Engineer: How does a small protein grip an exposed strand edge beside a helix that carries both positive and negative charges? That is the problem posed by this site on phosphohistidine phosphatase from Echinicola.

The target is: MTKVLTLLRHGEAEYGHGQEKDFSRKLTSAGKLKLERLTNVLAERNLNYDVVISSTAVRTYKTTEIVLKAIQTDECTFLDSLYLADVQTILDYCGSLPNKYNKVMVVGHNPGISAFLSFITGEYLISLQPGMMAMVDFEVDAWEIAITRGMGNLVEILQ

The starting minibinder is: MEFVSLTIEPLSPRYPDLLEVVIRWRRPDAPDPEDESMDPRMTDVIDVNDPNARQELRDFLDKYL

In silico complex, binder last:
């Protein structure tokens, strides 16, 4: 039995200042277009997830909304705690996921989401760019075990 | 990692103007060297009708290859 974790960094967003203004930054037109091309790939792969989990920022919400057009998911959850979350917050959350979930997508922010990817896979030269997706497989059946240093097999980076 | 291949193919008949550009590597510690399904991939999808398509391809290759 395998666990599959897909990490998506939100699409390119407009420039902004301050945390409240940062929270409300919208996707650029180019960011939306790139995400729409990504959705064509996802549709061709007939991807499905047990849950999609997203930060609540405007840019991650909109990224998730676009991607949901092309994938199937049983649940979609938005969490304030994932907004600009550091790596430890992401590790704690994902390590505590119910084991009934086998295929999970997380939509979030750098640097935390890229640091999380590096930790679980041991691949330290890859930083997720806006709209970039990483797919990771685990040969275990518990998230507590999967979400440990180097347990994940990096399958693909898609942009 | 060791470079394995670069492929450029149409994404599918449904999307004939989208090119799937895939760089594939092999980990030195890969458990089964004959099983390509475990090779890490870097994939970019490029719209041939985009006036920036050539530059996008160049940027992708320069960054990852």
């Amino acid at each position: 039995m395998t666990k599959v974790l897909t990490l998506l960094r939100h699409g390119e967003a407009e420039y902004g200042h301050g945390q409240e203004k940062d929270f409300s930054r919208k996707l650029t037109s180019a960011g939306k277009l790139k995400l729409e091309r990504l959705t064509n790939v996802l549709a061709e792969r007939n991807l499905n997830y047990d849950v999609v989990i997203s930060s609540t920022a405007v840019r991650t919400y909109k990224t998730t909304e676009i991607v949901l057009k092309a994938i199937q998911t049983d649940e979609c959850t938005f969490l304030d705690s994932l907004y600009l979350a550091d790596v430890q917050t992401i590790l704690d959350y994902c390590g505590s996921l119910p084991n009934k979930y086998n295929k999970v997508m997380v939509v979030g922010h750098n640097p935390g989401i890229s640091a999380f990817l590096s930790f679980i896979t041991g691949e330290y030269l890859i930083s997720l760019q806006p709209g970039m997706m990483a797919m990771v497989d685990f040969e275990v059946d518990a998230w507590e075990i999967a979400i440990t240093r180097g347990m994940g097999n990096l399958v693909e980076i898609l942009q | 990692m060791e470079f394995v291949s670069l492929t450029i193919e149409p994404l599918s008949p449904r999307y004939p103007d989208l090119l799937e550009v895939v760089i594939r590597w092999r980990r030195p510690d890969a458990p089964d060297p004959e099983d390509e399904s475990m090779d890490p991939r870097m994939t970019d999808v490029i719209d041939v009708n985009d006036p920036n398509a050539r530059q996008e391809l160049r940027d992708f290759l320069d960054k990852y290859l």

Analyst: A strand edge offers backbone hydrogen bonds, while the charges call for well-placed partners. Every structure and binding effect discussed here is predicted by computation, with none measured at the bench. Each mutant is built on and compared with the reference, the best design so far.

Engineer: Binder P40, in the third strand, only grazes target L154 and V155. What does P40V do?

Analyst: Predicted affinity is higher, so this becomes the reference. Valine packs against target L154. It also suits a strand better than proline does, which may contribute.

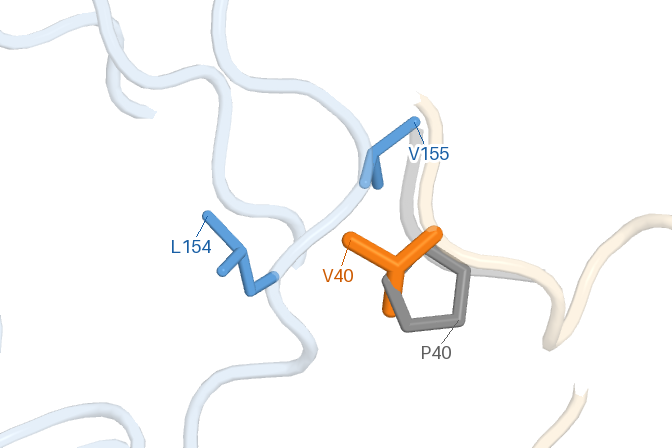
P40V beside target L154 and V155, with the old side chain gray, the new one orange and target residues blue. The close-ups each come from a single predicted structure, whose polar contacts are dashed; the discussion ignores those that don't recur across predictions.

Engineer: On the binder's helix, E56 forms a salt bridge with target R37. What about E56A?

Analyst: That mutant is less likely to bind, by the model, and E56 stays. Alanine makes no lasting contact, and the backbone of binder V45 also loses its hydrogen bond to target R37. The glutamate may hold that arginine in position.

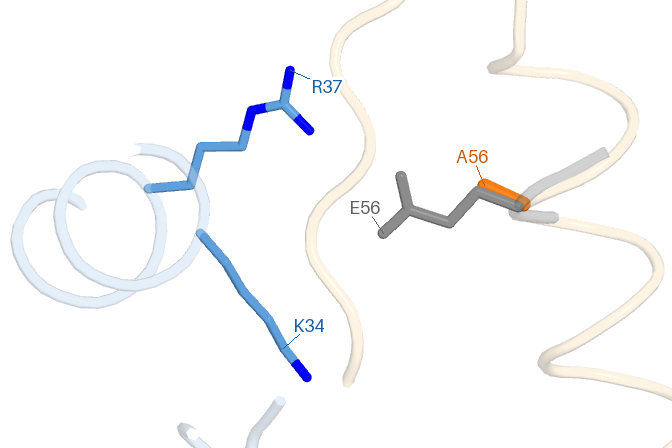
E56A with target K34 and R37.

Engineer: Binder R41 pairs its backbone with target V155 and I157 and forms a salt bridge with E156, though it lies near the target's positive R45. On the binder's helix, F60 rests against target Q159. How does R41T/F60Y fare?

Analyst: Predicted affinity is far lower. Threonine keeps the backbone pairing but loses target E156, while tyrosine hydrogen-bonds to Q159. Among other shifts, target R37 trades binder E56 for D50. Losing the arginine's salt bridge is a plausible cause, but the substitutions are not separated.

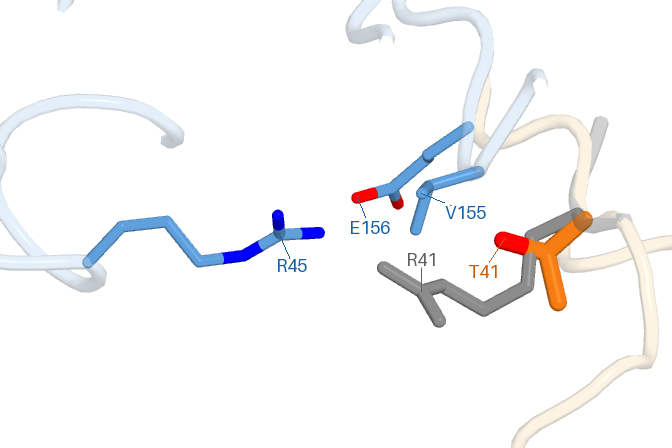
R41T with target R45, V155 and E156.

Engineer: Binder L11, in a loop, lies against target N40, V41 and E44, and M42, in the third strand, against target I157. What happens with L11R/M42R?

Analyst: Predicted affinity is about the same, and the reference stands. The binder sits differently, however, with R11 hydrogen-bonding to target Y93 and S96 and R42 touching target F78. Charges in place of two hydrophobic contacts may favor another surface, so this does not show that the original site accepts them.

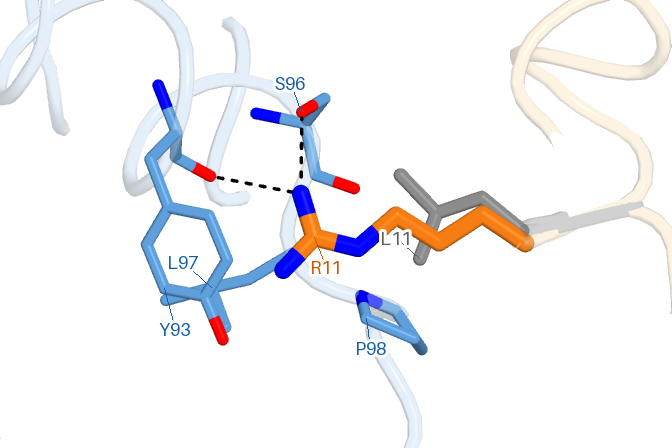
L11R near target Y93, S96, L97 and P98, with the old binder laid onto the new pose.

Engineer: Binder T43 pairs its backbone with target I157 and Q159, hydrogen-bonds to E156 and touches L158. With R41 also reaching target E156, what comes of R41S/T43Q?

Analyst: By the model, it is far less likely to bind. No reliable placement emerges, so new contacts cannot be read. Changing both partners of target E156 may undermine the strand pairing.

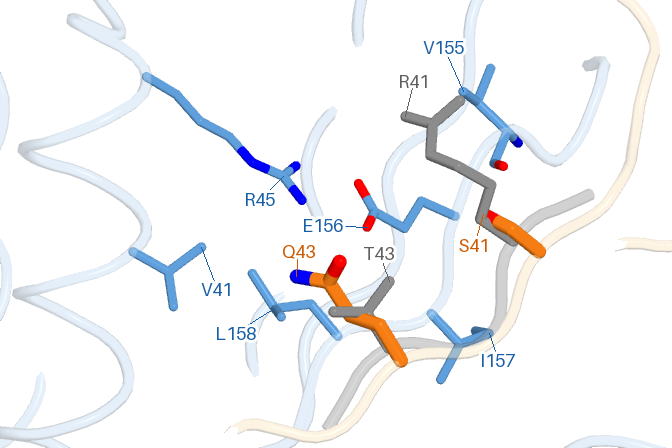
R41S/T43Q laid onto the earlier pose, near target R45, E156, I157 and L158.

Engineer: And R41E/E56H, which changes the binder's salt-bridge partners for target E156 and R37?

Analyst: Predicted affinity is much lower, and the binder's position is uncertain. The new glutamate would face the like charge of target E156, and a mostly neutral histidine would be a poor partner for R37. Either could hurt.

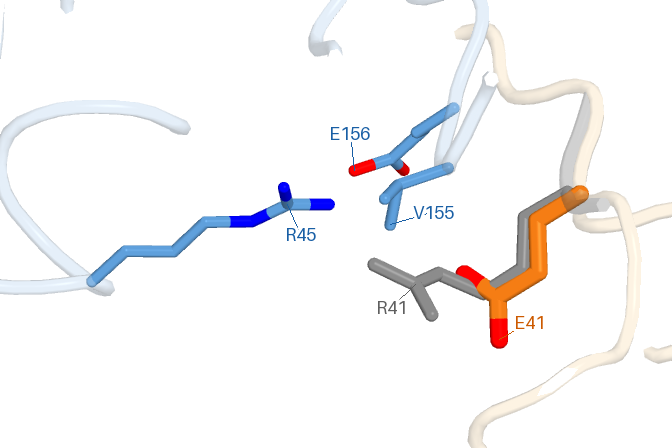
R41E laid onto the earlier pose, with target R45, V155 and E156.

Engineer: V40I/T43Y alters the binder's valine against target L154 and its threonine against target E156 and L158. What is the prediction?

Analyst: It is far less likely to bind, by the model, with no dependable arrangement. Isoleucine is a modest change, so the bulky tyrosine is the likelier problem, though neither appears alone.

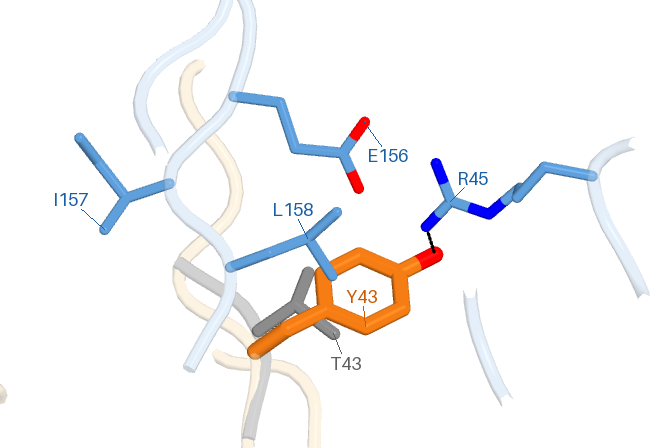
T43Y with target R45, E156, I157 and L158.

Engineer: Binder I46, in the third strand, just brushes target R37, the partner of binder E56. What does I46V/E56R give?

Analyst: Much lower predicted affinity, and no trustworthy pose. Arginine would replace attraction to target R37 with repulsion. That reading fits E56A, although I46V may share the blame.

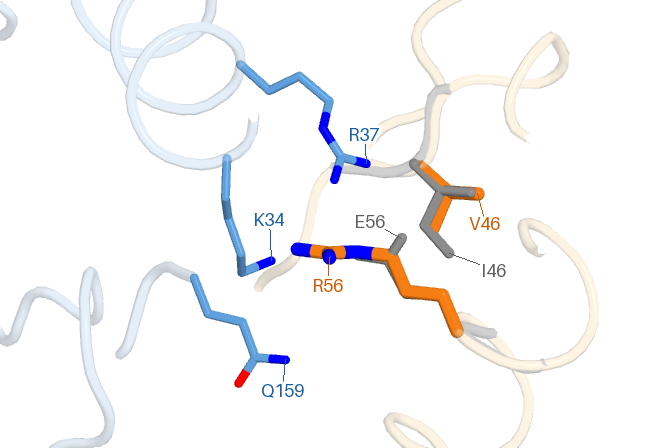
I46V/E56R laid onto the earlier pose, with target K34, R37 and Q159.

Engineer: Binder E20, in the second strand, forms a salt bridge with target R45, and loop residue D39 skims target L154 and V155. What about E20Q/D39I?

Analyst: Predicted affinity hardly moves, so the reference still carries only P40V. Glutamine lightly touches target V41 and R45, and isoleucine remains peripheral. The salt bridge seems dispensable, unless the substitutions offset each other.

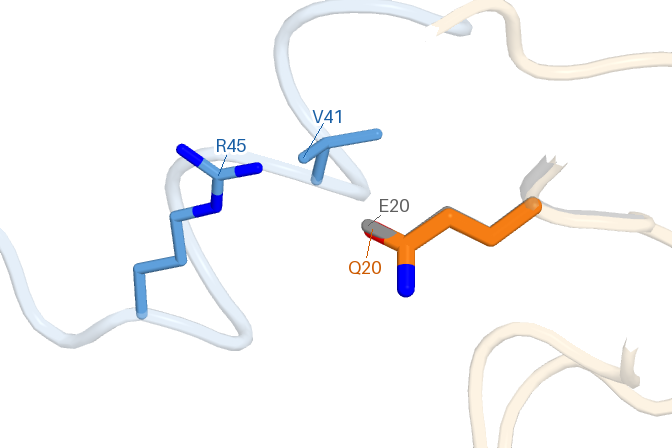
E20Q with target V41 and R45.

Engineer: R58, on the binder's helix, has no lasting target contact. How does R58A compare?

Analyst: It is about as likely to bind, by the model, and is not kept. Alanine makes no contact either, which presumably explains it.

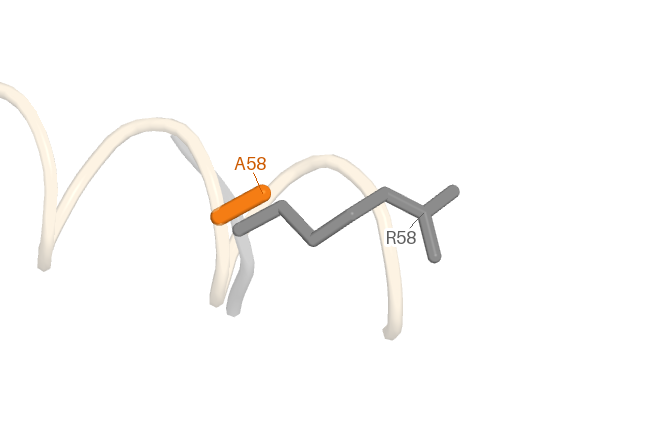
R58A, with no target residue near enough to draw.

Engineer: Binder loop residue Y15 hydrogen-bonds to target N40 and leans on E44, while R41 pairs with the target strand. What does Y15L/R41P do?

Analyst: Predicted affinity falls sharply, and no clear pose is found. Proline lacks the amide hydrogen used in strand pairing, and leucine lacks tyrosine's hydroxyl. Every mutant replacing binder R41 so far fares badly, but always alongside another substitution.

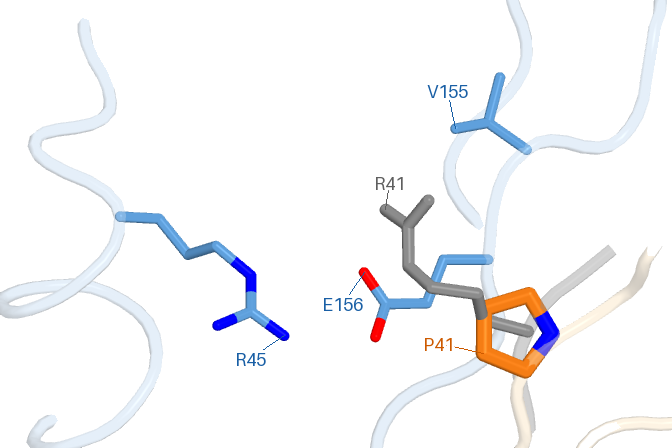
R41P with target R45, V155 and E156.

Engineer: Binder M42 sits against target I157, and Y64, on the binder's helix, scarcely reaches target M132, I157 and Q159. What about M42Y/Y64W?

Analyst: The model finds it more likely to bind, and both substitutions join the reference. Tyrosine keeps the contact with target I157, while tryptophan packs there too and hydrogen-bonds to Q159. The rings probably cover this hydrophobic patch more fully, though the credit belongs to the pair.

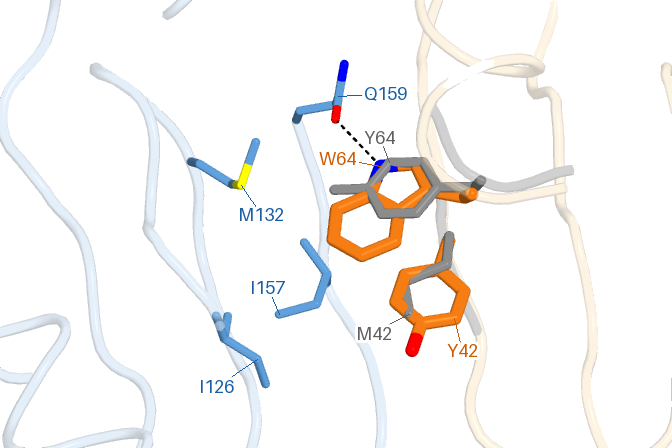
M42Y/Y64W with target I126, M132, I157 and Q159.

Engineer: Binder L11 touches target N40, V41 and E44, and loop residue S37 grazes target N153. How does L11H/S37L fare?

Analyst: Its predicted affinity is far lower. Histidine keeps target V41 and E44 but loses N40, and the new leucine finds no steady partner. Binder E20 loses its salt bridge and W64 its hydrogen bond, although V45 gains backbone pairing with target Q159. A poorer fit against the target helix may shift the interface.

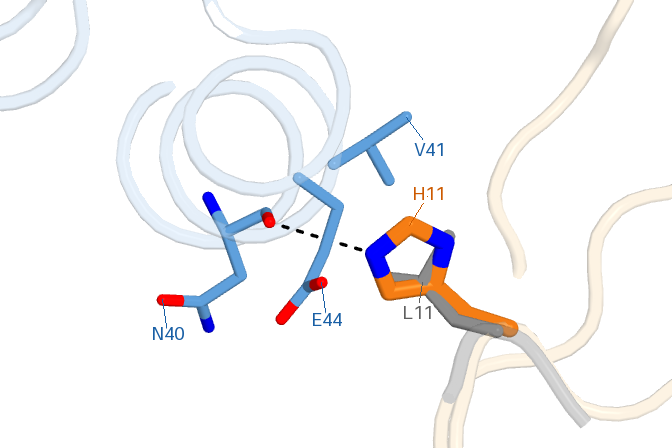
L11H with target N40, V41 and E44.

Engineer: Binder loop residue R14 forms a salt bridge with target E44. Binder D44, in the third strand, now has one with target K34 and touches Q159. What happens with R14A/D44S?

Analyst: Predicted affinity is essentially unchanged, and the reference stays. Both bridges disappear, and serine only brushes target Q159. Such pairs may earn little because water competes for the charges.

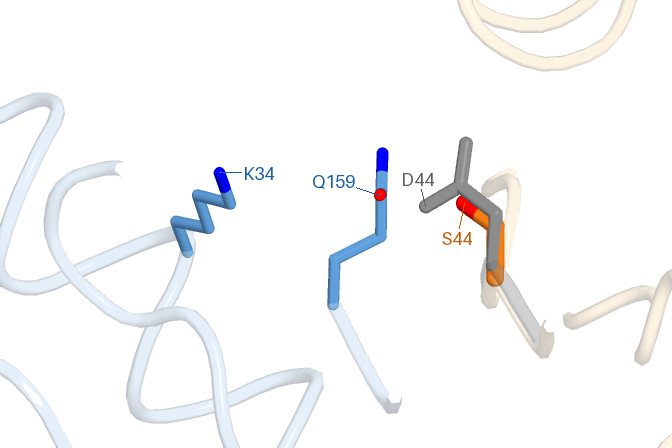
D44S with target K34 and Q159.

Engineer: Binder D39 skims target L154 and V155, and K63, on the binder's helix, has no steady contact. And D39W/K63R?

Analyst: Predicted affinity is higher, making this the reference. Arginine hydrogen-bonds to target Q159, while tryptophan still makes only glancing contact. Binder W64 also gains packing against target I126, and R27 a hydrogen bond to target N153. Arginine's reach is the more visible explanation, but it is not isolated.

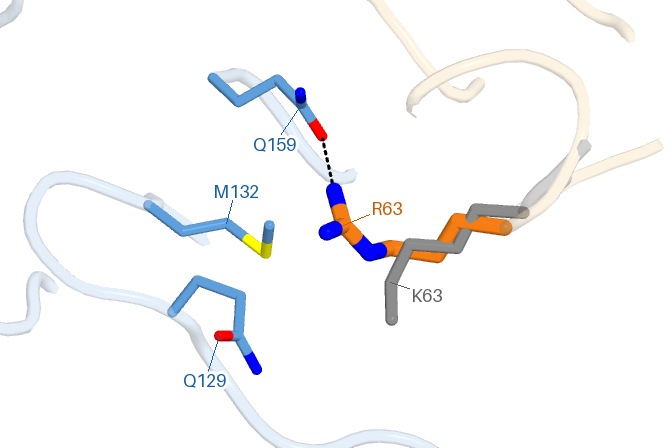
K63R with target Q129, M132 and Q159.

Engineer: Binder loop residue R27 forms a salt bridge with target E123 and hydrogen-bonds to N153 and the L154 backbone. Binder D44 touches target Q159. What does R27L/D44N give?

Analyst: A mutant much less likely to bind, by the model. Leucine loses all those contacts, asparagine keeps target Q159, and binder F60 slips away from it. Since an earlier mutant tolerates losing D44, the missing arginine is the likelier cause.

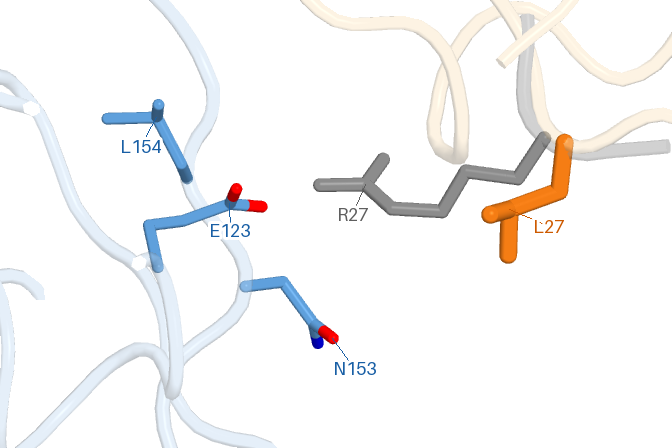
R27L with target E123, N153 and L154.

Engineer: Binder V40 packs against target L154. What does V40P do in this background?

Analyst: Predicted affinity is far lower, so valine stays. Proline again only grazes target L154 and V155, and a regained salt bridge from binder D44 to target K34 does not compensate. Packing and strand geometry probably both suffer.

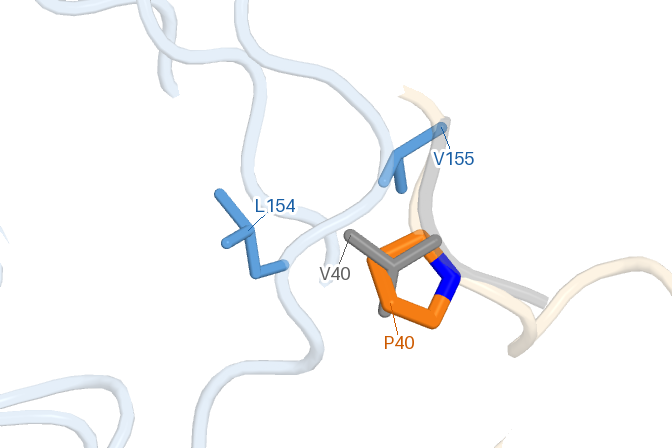
V40P with target L154 and V155.

Engineer: Which design comes out best overall?

Analyst: The one carrying D39W/P40V/M42Y/K63R/Y64W. Its predicted affinity is far higher than the starting design's, and its interface is modelled with confidence.

Its sequence is: MEFVSLTIEPLSPRYPDLLEVVIRWRRPDAPDPEDESMWVRYTDVIDVNDPNARQELRDFLDRWL

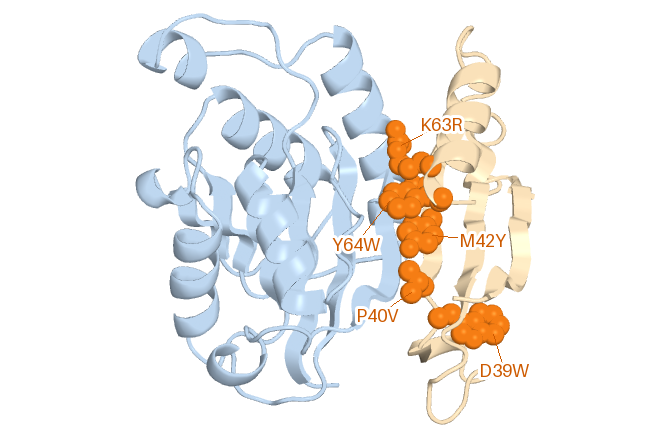
The final complex, with the target pale blue, the binder pale orange and side chains that differ from the start as orange spheres.

Engineer: What does this target want from a binder?

Analyst: The predictions favor a binder strand paired with the target's edge from V155 to Q159. Along that strand they favor valine at 40 against target L154, and arginine at 41 and threonine at 43 facing target E156. Around it, they favor an acid at binder 56 for target R37, arginine at 27 for target E123, and leucine at 11 against the target helix. Aromatic rings at binder 42 and 64 cover target I157, and arginine at 63 reaches target Q159. Of these positions, only 40 and 56 are tested singly, so the rest are inferred from pairs.

They disfavor proline in the pairing strand, bulk at binder 43, and like charges facing target E156 or R37. The salt bridges from binder 14, 20 and 44 appear to matter much less, so a charge pair in a model is not by itself evidence of importance.